Interviewer: What is the target?

Designer: It is FliJ, a flagellar protein from Rhodobacterales.

Interviewer: Here is the target's sequence: MSGRHADLARLTGMVYRLRQSEMQALRAEEQKLRAALAEMDESRRASARTNHDRPERRASGADVAWQAWLDARQRTLNMELARLLARKEPVEHRLRQAFGRDRAARELEKRAGKTARARHSGQEWQ

And here is the starting design, an 84-residue minibinder: DDDDDDFDDDYRRRREERELRIQLIILLLLIAPDVDDDVKELAAAEDDDDNSPAHERERAQLEKIMEPARKLIAKVAEDIAKAQ

The predicted pose of the binder on its target:
Amino acid sequence: MSGRHADLARLTGMVYRLRQSEMQALRAEEQKLRAALAEMDESRRASARTNHDRPERRASGADVAWQAWLDARQRTLNMELARLLARKEPVEHRLRQAFGRDRAARELEKRAGKTARARHSGQEWQ
Amino acid sequence: DDDDDDFDDDYRRRREERELRIQLIILLLLIAPDVDDDVKELAAAEDDDDNSPAHERERAQLEKIMEPARKLIAKVAEDIAKAQ
């Protein structure tokens, strides 16, 4: 019976590390999406500066088509980011649960070890 | 140094051991379904375009957790049956 608490703590530790890895992967994906959005914002600002300095370019249909493409691309990336953030919520919840369960299992292992040692060493101890 | 003190210590120790066993069982019953649900969700996701080597590695890692979990459940169930 005493070895069961050590087995439990090992198991909860494995689950906790799994949940940490899952969250890390989602954070990496989020960083990539936010970087892509930031690059698109910079491209839009750079294009706006160019068109301000060259009025004939603002009148061309190519500029309008390019802006529409940027808008559609940005909407796609924002939707992907929103889906990712929704996926983060349950993963964060499971990570908090795994942390709490691992902490509880380690405390149980500690208590079980004290009880077992007290049985073997009780009357001579201190 | 009363004999009642010795009985109280033994009763308290046995009660503590029972509490530790119950808490172990509760935690184990909470953990196993969570991991099993993840395995099922991952198996369902295999029909997606995103069935990649990363998903296969994640499934293998989950199975590495599920095997010890099943063994621990079986060991605890056996311990309970022997205590009857």

Where do they meet?

Designer: The binder's two helices lie against helical stretches of the target, Arg4 to Glu22 and Arg94 to Arg119, where arginines surround nonpolar residues such as Leu8, Leu11, Met14 and Leu108. All structures and binding effects here are computed predictions, not laboratory measurements. Each variant is compared with the parent, the best design up to that point.

Interviewer: What does the substitution Asp34Ser do in the binder's first helix?

Designer: It gives a predicted gain and becomes the parent. Asp34 forms a salt bridge with target Arg101, whereas serine only grazes that residue and Gln97. Binder Asp38 is no longer close to the like charge of target Glu22, which may offset the lost bridge.

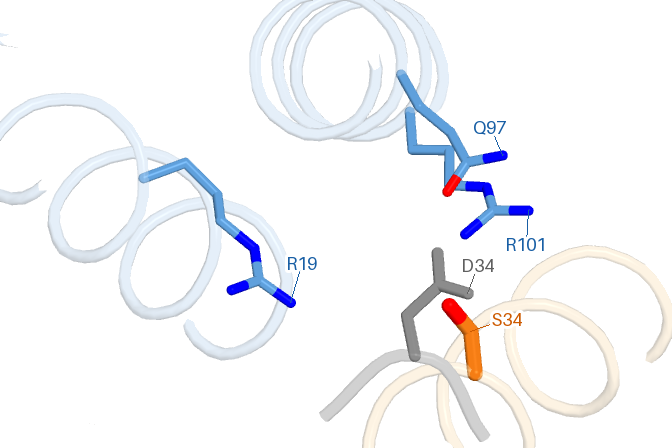
Asp34Ser near target Arg19, Gln97 and Arg101, with the old side chain gray, the new one orange and target residues blue. The close-ups each come from a single predicted structure, whose polar contacts are dashed; only those that persist from model to model count as bonds in the text.

Interviewer: What about Asp38Glu, one turn along?

Designer: Predicted affinity falls sharply, and the binder has no reliable placement. Asp38 pairs with target Arg19. Glutamate keeps the charge but reaches farther, so it may fit that pairing poorly or approach target Glu22.

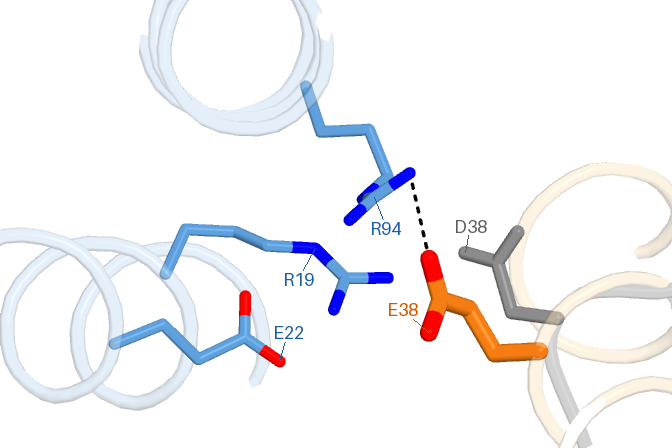
Asp38Glu beside target Arg19, Glu22 and Arg94.

Interviewer: And Asp79Gln, in the second helix?

Designer: That is predicted to be very damaging. Asp79 makes a salt bridge with target Arg4, which neutral glutamine cannot reproduce. The missing charge is a plausible cause, though the variant's position is too uncertain to show new contacts.

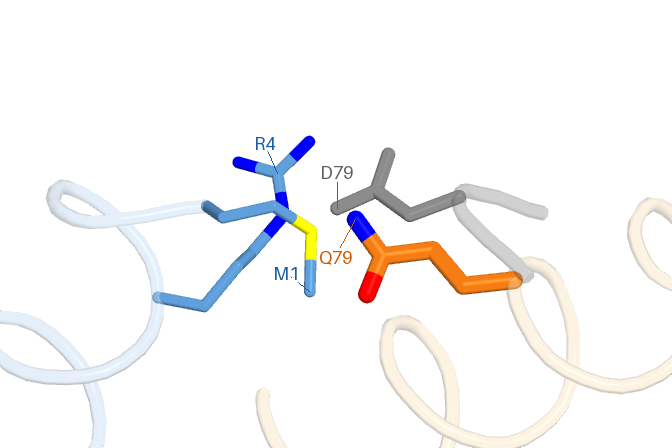
Asp79Gln overlaid on the parent's pose, with target Met1 and Arg4.

Interviewer: How does Ala69Gly fare?

Designer: It brings a large predicted loss, with no dependable pose. Ala69 rests against target Leu11. Glycine removes that methyl group and makes a helix more flexible, and either effect could matter.

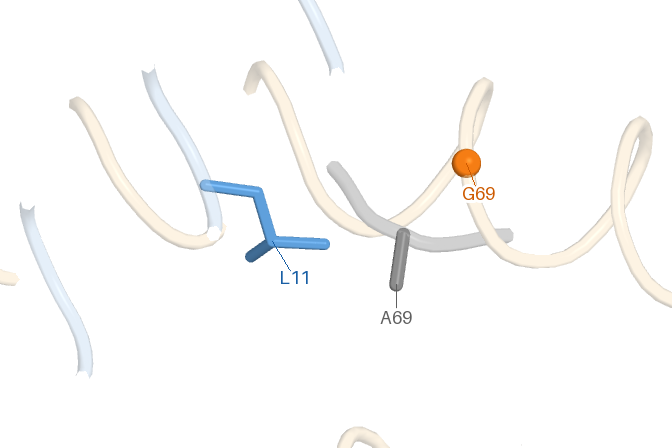
Ala69Gly next to target Leu11.

Interviewer: What happens with Arg13Glu + Arg21Tyr + Gln61Met + Ile65Glu?

Designer: The set is predicted to be very harmful, leaving the placement unresolved. In the parent's first helix, Arg13 touches target Arg119 and Arg21 touches target Met1. In the second, Gln61 meets target Leu18, and Ile65 covers target Met14 and Val15. A charge on that nonpolar patch looks costly, but the substitutions cannot be judged separately.

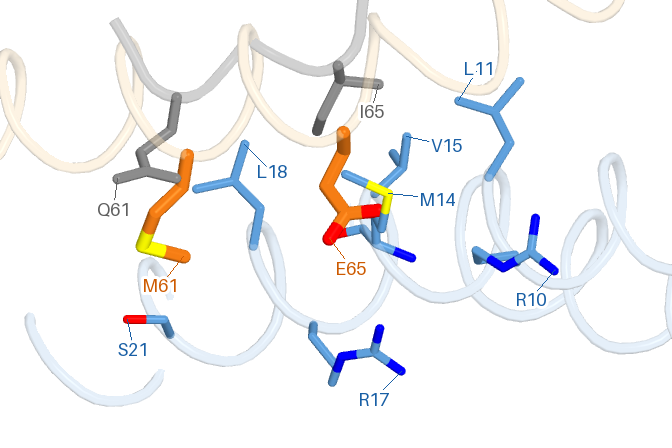
Ile65Glu and Gln61Met overlaid on the parent's pose, with target residues including Met14, Val15 and Leu18.

Interviewer: And Glu17Gln + Glu58Leu + Ile65Leu + Lys75Arg?

Designer: Predicted affinity drops steeply, and no convincing complex emerges. Glu17Gln removes the charge that pairs with target Arg119, while Lys75Arg keeps a positive charge between target Asp7 and Arg4. The leucines alter contacts with target Glu22, Met14 and Val15. The lost salt bridge is one possible cause.

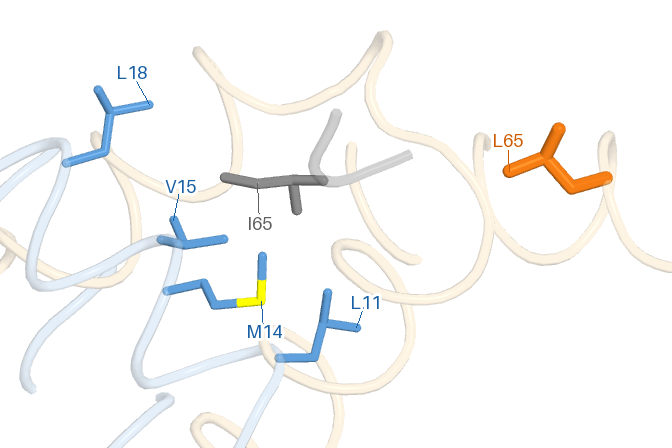
Ile65Leu overlaid on the parent's pose, with target Leu11, Met14, Val15 and Leu18.

Interviewer: What of Arg13Gln + Leu20Glu + Ile65Val + Asp79Gln?

Designer: The result is a large predicted loss and an uncertain pose. Asp79Gln, already damaging alone, could be enough. In addition, Leu20Glu puts a charge where leucine lies against target Arg111 and Ala112, and valine offers target Met14 and Val15 less surface.

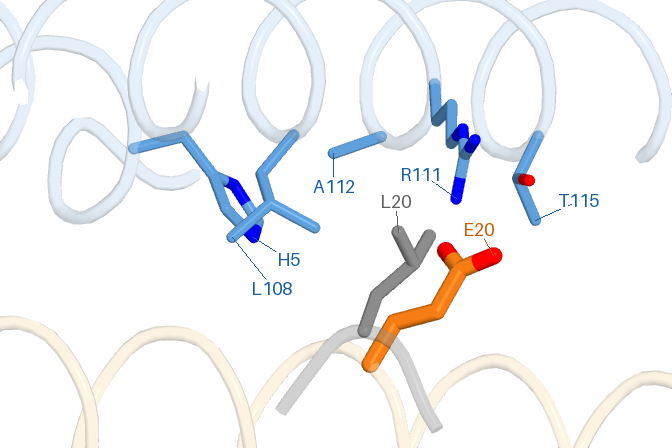
Leu20Glu among target His5, Leu108, Arg111, Ala112 and Thr115.

Interviewer: How about Leu30Phe + Leu62Asp + Leu72Phe + Lys75Asp?

Designer: Together they are predicted to be severely damaging, with no settled binding position. Leu62Asp sets a charge against target Leu18, and Lys75Asp turns a salt bridge with target Asp7 into possible repulsion. The phenylalanines add bulk near target Arg101 and Leu8. Any of these might contribute.

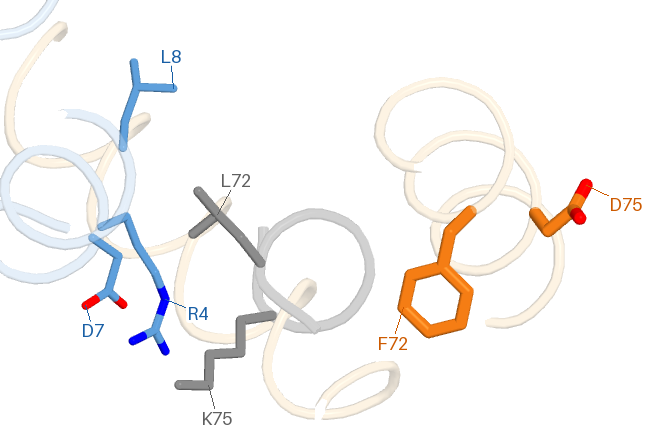
Leu72Phe and Lys75Asp overlaid on the parent's pose, with target Arg4, Asp7 and Leu8.

Interviewer: What does Glu16Leu + Leu24Val + Gln61Ser + Val76Thr do?

Designer: Predicted affinity falls a long way, and the pose becomes unreliable. Glu16Leu gives up a salt bridge to target Arg111. Shorter side chains at 24 and 61 may not reach target Leu8 and Leu18, while Val76 only brushes target Arg4. Several weakened contacts could add up.

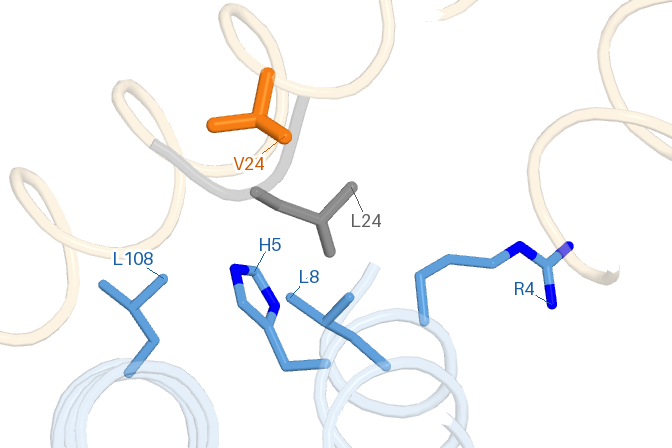
Leu24Val overlaid on the parent's pose, with target Arg4, His5, Leu8 and Leu108.

Interviewer: And Ser34Asp + Asp38Ser + Lys75Ile + Ala83Asn?

Designer: This combination is predicted to be advantageous and becomes the parent. The restored Asp34 bridges target Arg19 and Arg101, while Ser38 hydrogen-bonds to that same Arg19. Ile75 gives up the salt bridge to target Asp7 but touches target Arg4 without lysine's repulsion. Position 83 has no lasting contact either way. Aspartate at 34 may work better without another at 38, though no substitution is isolated here.

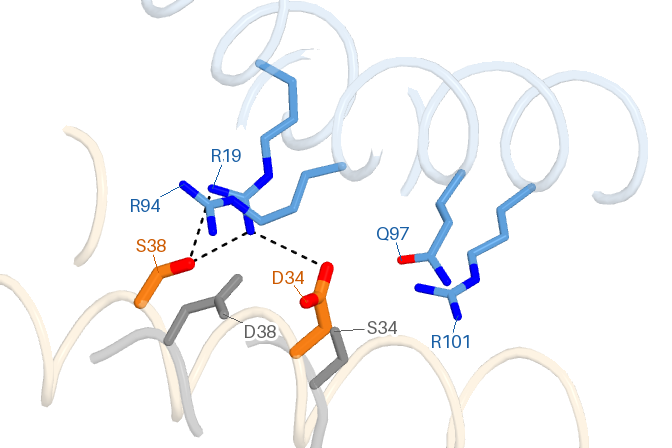
Ser34Asp and Asp38Ser with target Arg19, Arg94, Gln97 and Arg101.

Interviewer: What about Leu20Phe alone?

Designer: It is predicted to be very harmful, with no trustworthy pose. Leu20 nestles against target Leu108, Arg111 and Ala112 and shares a backbone hydrogen bond with target His5. Phenylalanine is also nonpolar, so its larger, rigid ring is the likely problem.

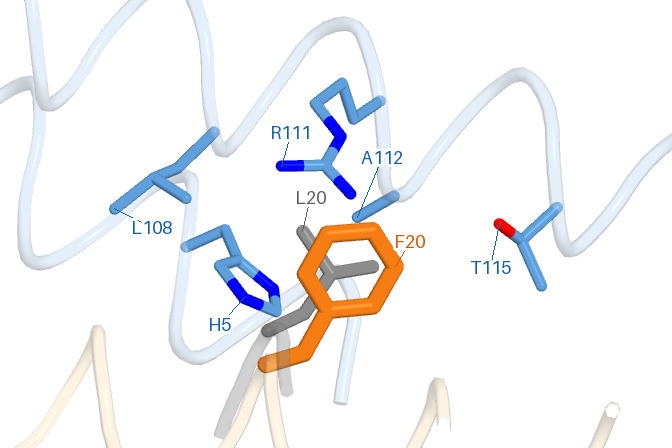
Leu20Phe among target His5, Leu108, Arg111, Ala112 and Thr115.

Interviewer: And Glu19Trp + Leu20Ala + Lys64Tyr + Asp79Asn?

Designer: They produce a large predicted loss and no clear placement. Alanine may leave Leu20's space underfilled. Aromatic rings replace side chains that skim target Arg111 and Met14, and Asp79, now touching target Met1, loses its charge. Their individual effects are unknown.

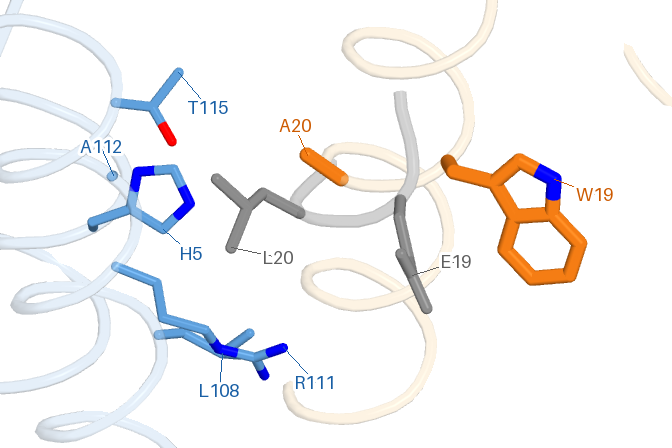
Leu20Ala and Glu19Trp with target His5, Leu108, Arg111, Ala112 and Thr115.

Interviewer: How does Asp2Ser + Arg13Glu + Leu27Lys + Lys64Glu turn out?

Designer: Predicted affinity plunges, and the complex is poorly defined. Leu27 sits among target Leu8, Arg101, Ala104 and Ala105, so lysine would probably bury a positive charge beside an arginine. That is only a suspicion, since charges also flip near target Arg119 and Met14. Asp2, in a loop, has no stable contact.

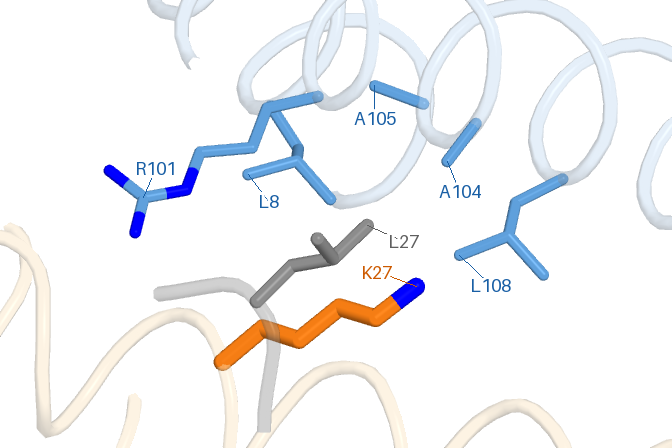
Leu27Lys overlaid on the parent's pose, with target Leu8, Arg101, Ala104, Ala105 and Leu108.

Interviewer: What does Arg13Gln do by itself?

Designer: It is predicted to be tolerated, with essentially no change, so the parent stays. Glutamine removes a like charge beside target Arg119 but only grazes that residue and Thr115. Less repulsion and less packing may cancel out.

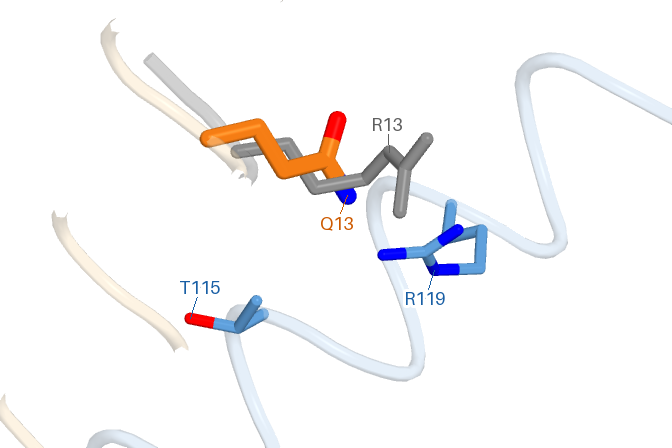
Arg13Gln near target Thr115 and Arg119.

Interviewer: And Leu28Ile, in the first helix?

Designer: That is a predicted loss. Leucine lightly touches target Leu8 and Leu11, and isoleucine keeps only the Leu8 contact. Branching closer to the backbone may suit this spot less well, though such faint contacts explain little.

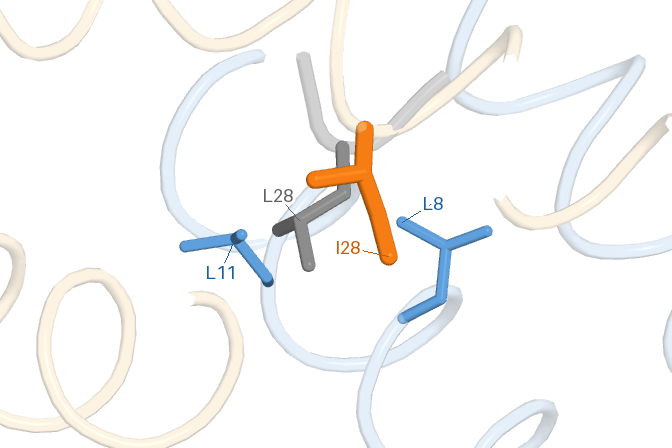
Leu28Ile beside target Leu8 and Leu11.

Interviewer: What about Pro68Gln, in the second?

Designer: Predicted affinity rises, and this variant becomes the parent. Proline hardly reaches target Met14, whereas glutamine lies against it, and binder Lys64 now does too. Replacing proline also restores a backbone hydrogen-bond donor, which may steady the helix.

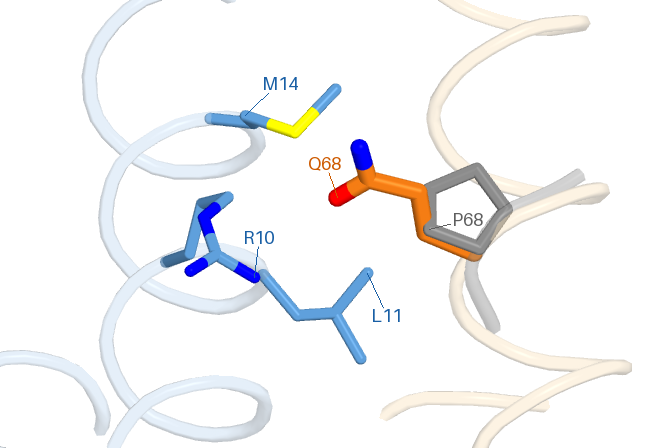
Pro68Gln with target Arg10, Leu11 and Met14.

Interviewer: And Glu19His + Leu27Ile + Ile65Leu + Leu72Phe?

Designer: The set is predicted to be helpful and is carried forward. His19 loses a faint contact with target Arg111, and Ile27 keeps target Leu8 and Ala104 but leaves Arg101 and Ala105. Leu65 moves from target Met14, Val15 and Leu18 to Asp7, Arg10 and Leu11, while Phe72 trades target Asp7 and Leu8 for Arg4.

Elsewhere, binder Leu30 gains a backbone hydrogen bond to target Arg101, Ile31 gains target Thr12 and Val15, and Glu58 escapes repulsion from target Glu22. The second helix seems to shift as a whole. Ile65Leu and Leu72Phe both appear in earlier losing variants, so their value may depend on the surrounding sequence.

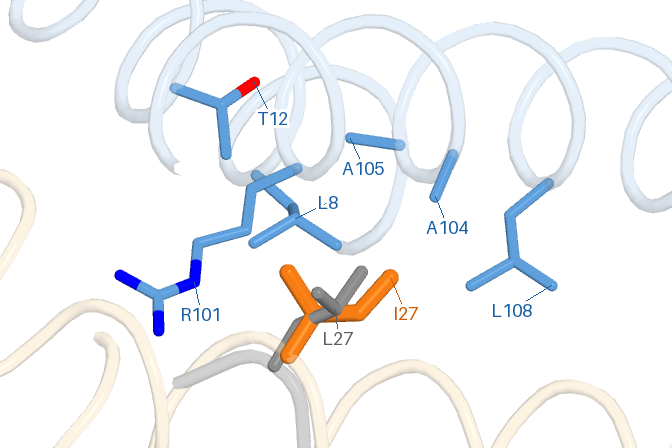
Leu27Ile with target residues including Leu8, Arg101, Ala104 and Ala105.

Interviewer: What happens with Gln23Leu + Leu30Gln + Asp37Glu + Gln61Ile?

Designer: A large predicted loss follows, with no credible pose, so the parent stays. Leucine cannot make Gln23's side-chain hydrogen bond to target Arg111, which is one possible reason. The other substitutions alter residues next to target Arg101, Arg19 and Met14, and may also contribute.

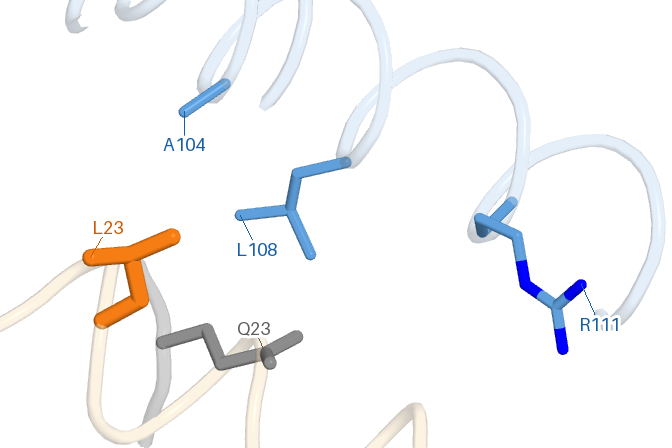
Gln23Leu near target Ala104, Leu108 and Arg111.

Interviewer: Which design is best overall?

Designer: The one carrying Glu19His + Leu27Ile + Asp38Ser + Ile65Leu + Pro68Gln + Leu72Phe + Lys75Ile + Ala83Asn relative to the start. Its predicted binding is far better, and its interface is modelled with confidence.

Its sequence is: DDDDDDFDDDYRRRREERHLRIQLIIILLLIAPDVDDSVKELAAAEDDDDNSPAHERERAQLEKLMEQARKFIAIVAEDIAKNQ

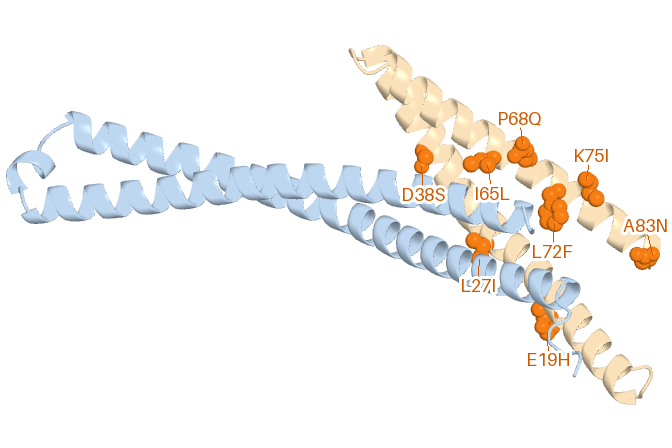
The whole final complex, with the target pale blue, the binder pale orange and side chains that differ from the start as orange spheres.

Interviewer: So what does this target want from a binder?

Designer: The predictions favor a nonpolar core edged with partners for the target's arginines. Binder Leu20, Leu24, Ile27, Leu28 and Ile31 cover the surface around target Leu8, Val15 and Leu108. Leu62, Leu65 and Phe72 meet target Met14, Leu11 and Arg4, and glutamine is preferred to proline at 68.

At the edges, binder Glu16 and Gln23 engage target Arg111, Glu17 pairs with target Arg119, and Asp34, Ser38 and Glu41 gather around target Arg19. Binder position 13 accepts arginine or glutamine.

The single substitutions argue against phenylalanine at 20, isoleucine at 28, glutamate at 38, glycine at 69 and glutamine at 79, at least in their respective parents. The combined variants suggest, less firmly, keeping charges out of the core and preserving the salt bridges and hydrogen bond to target Arg111 and Arg119.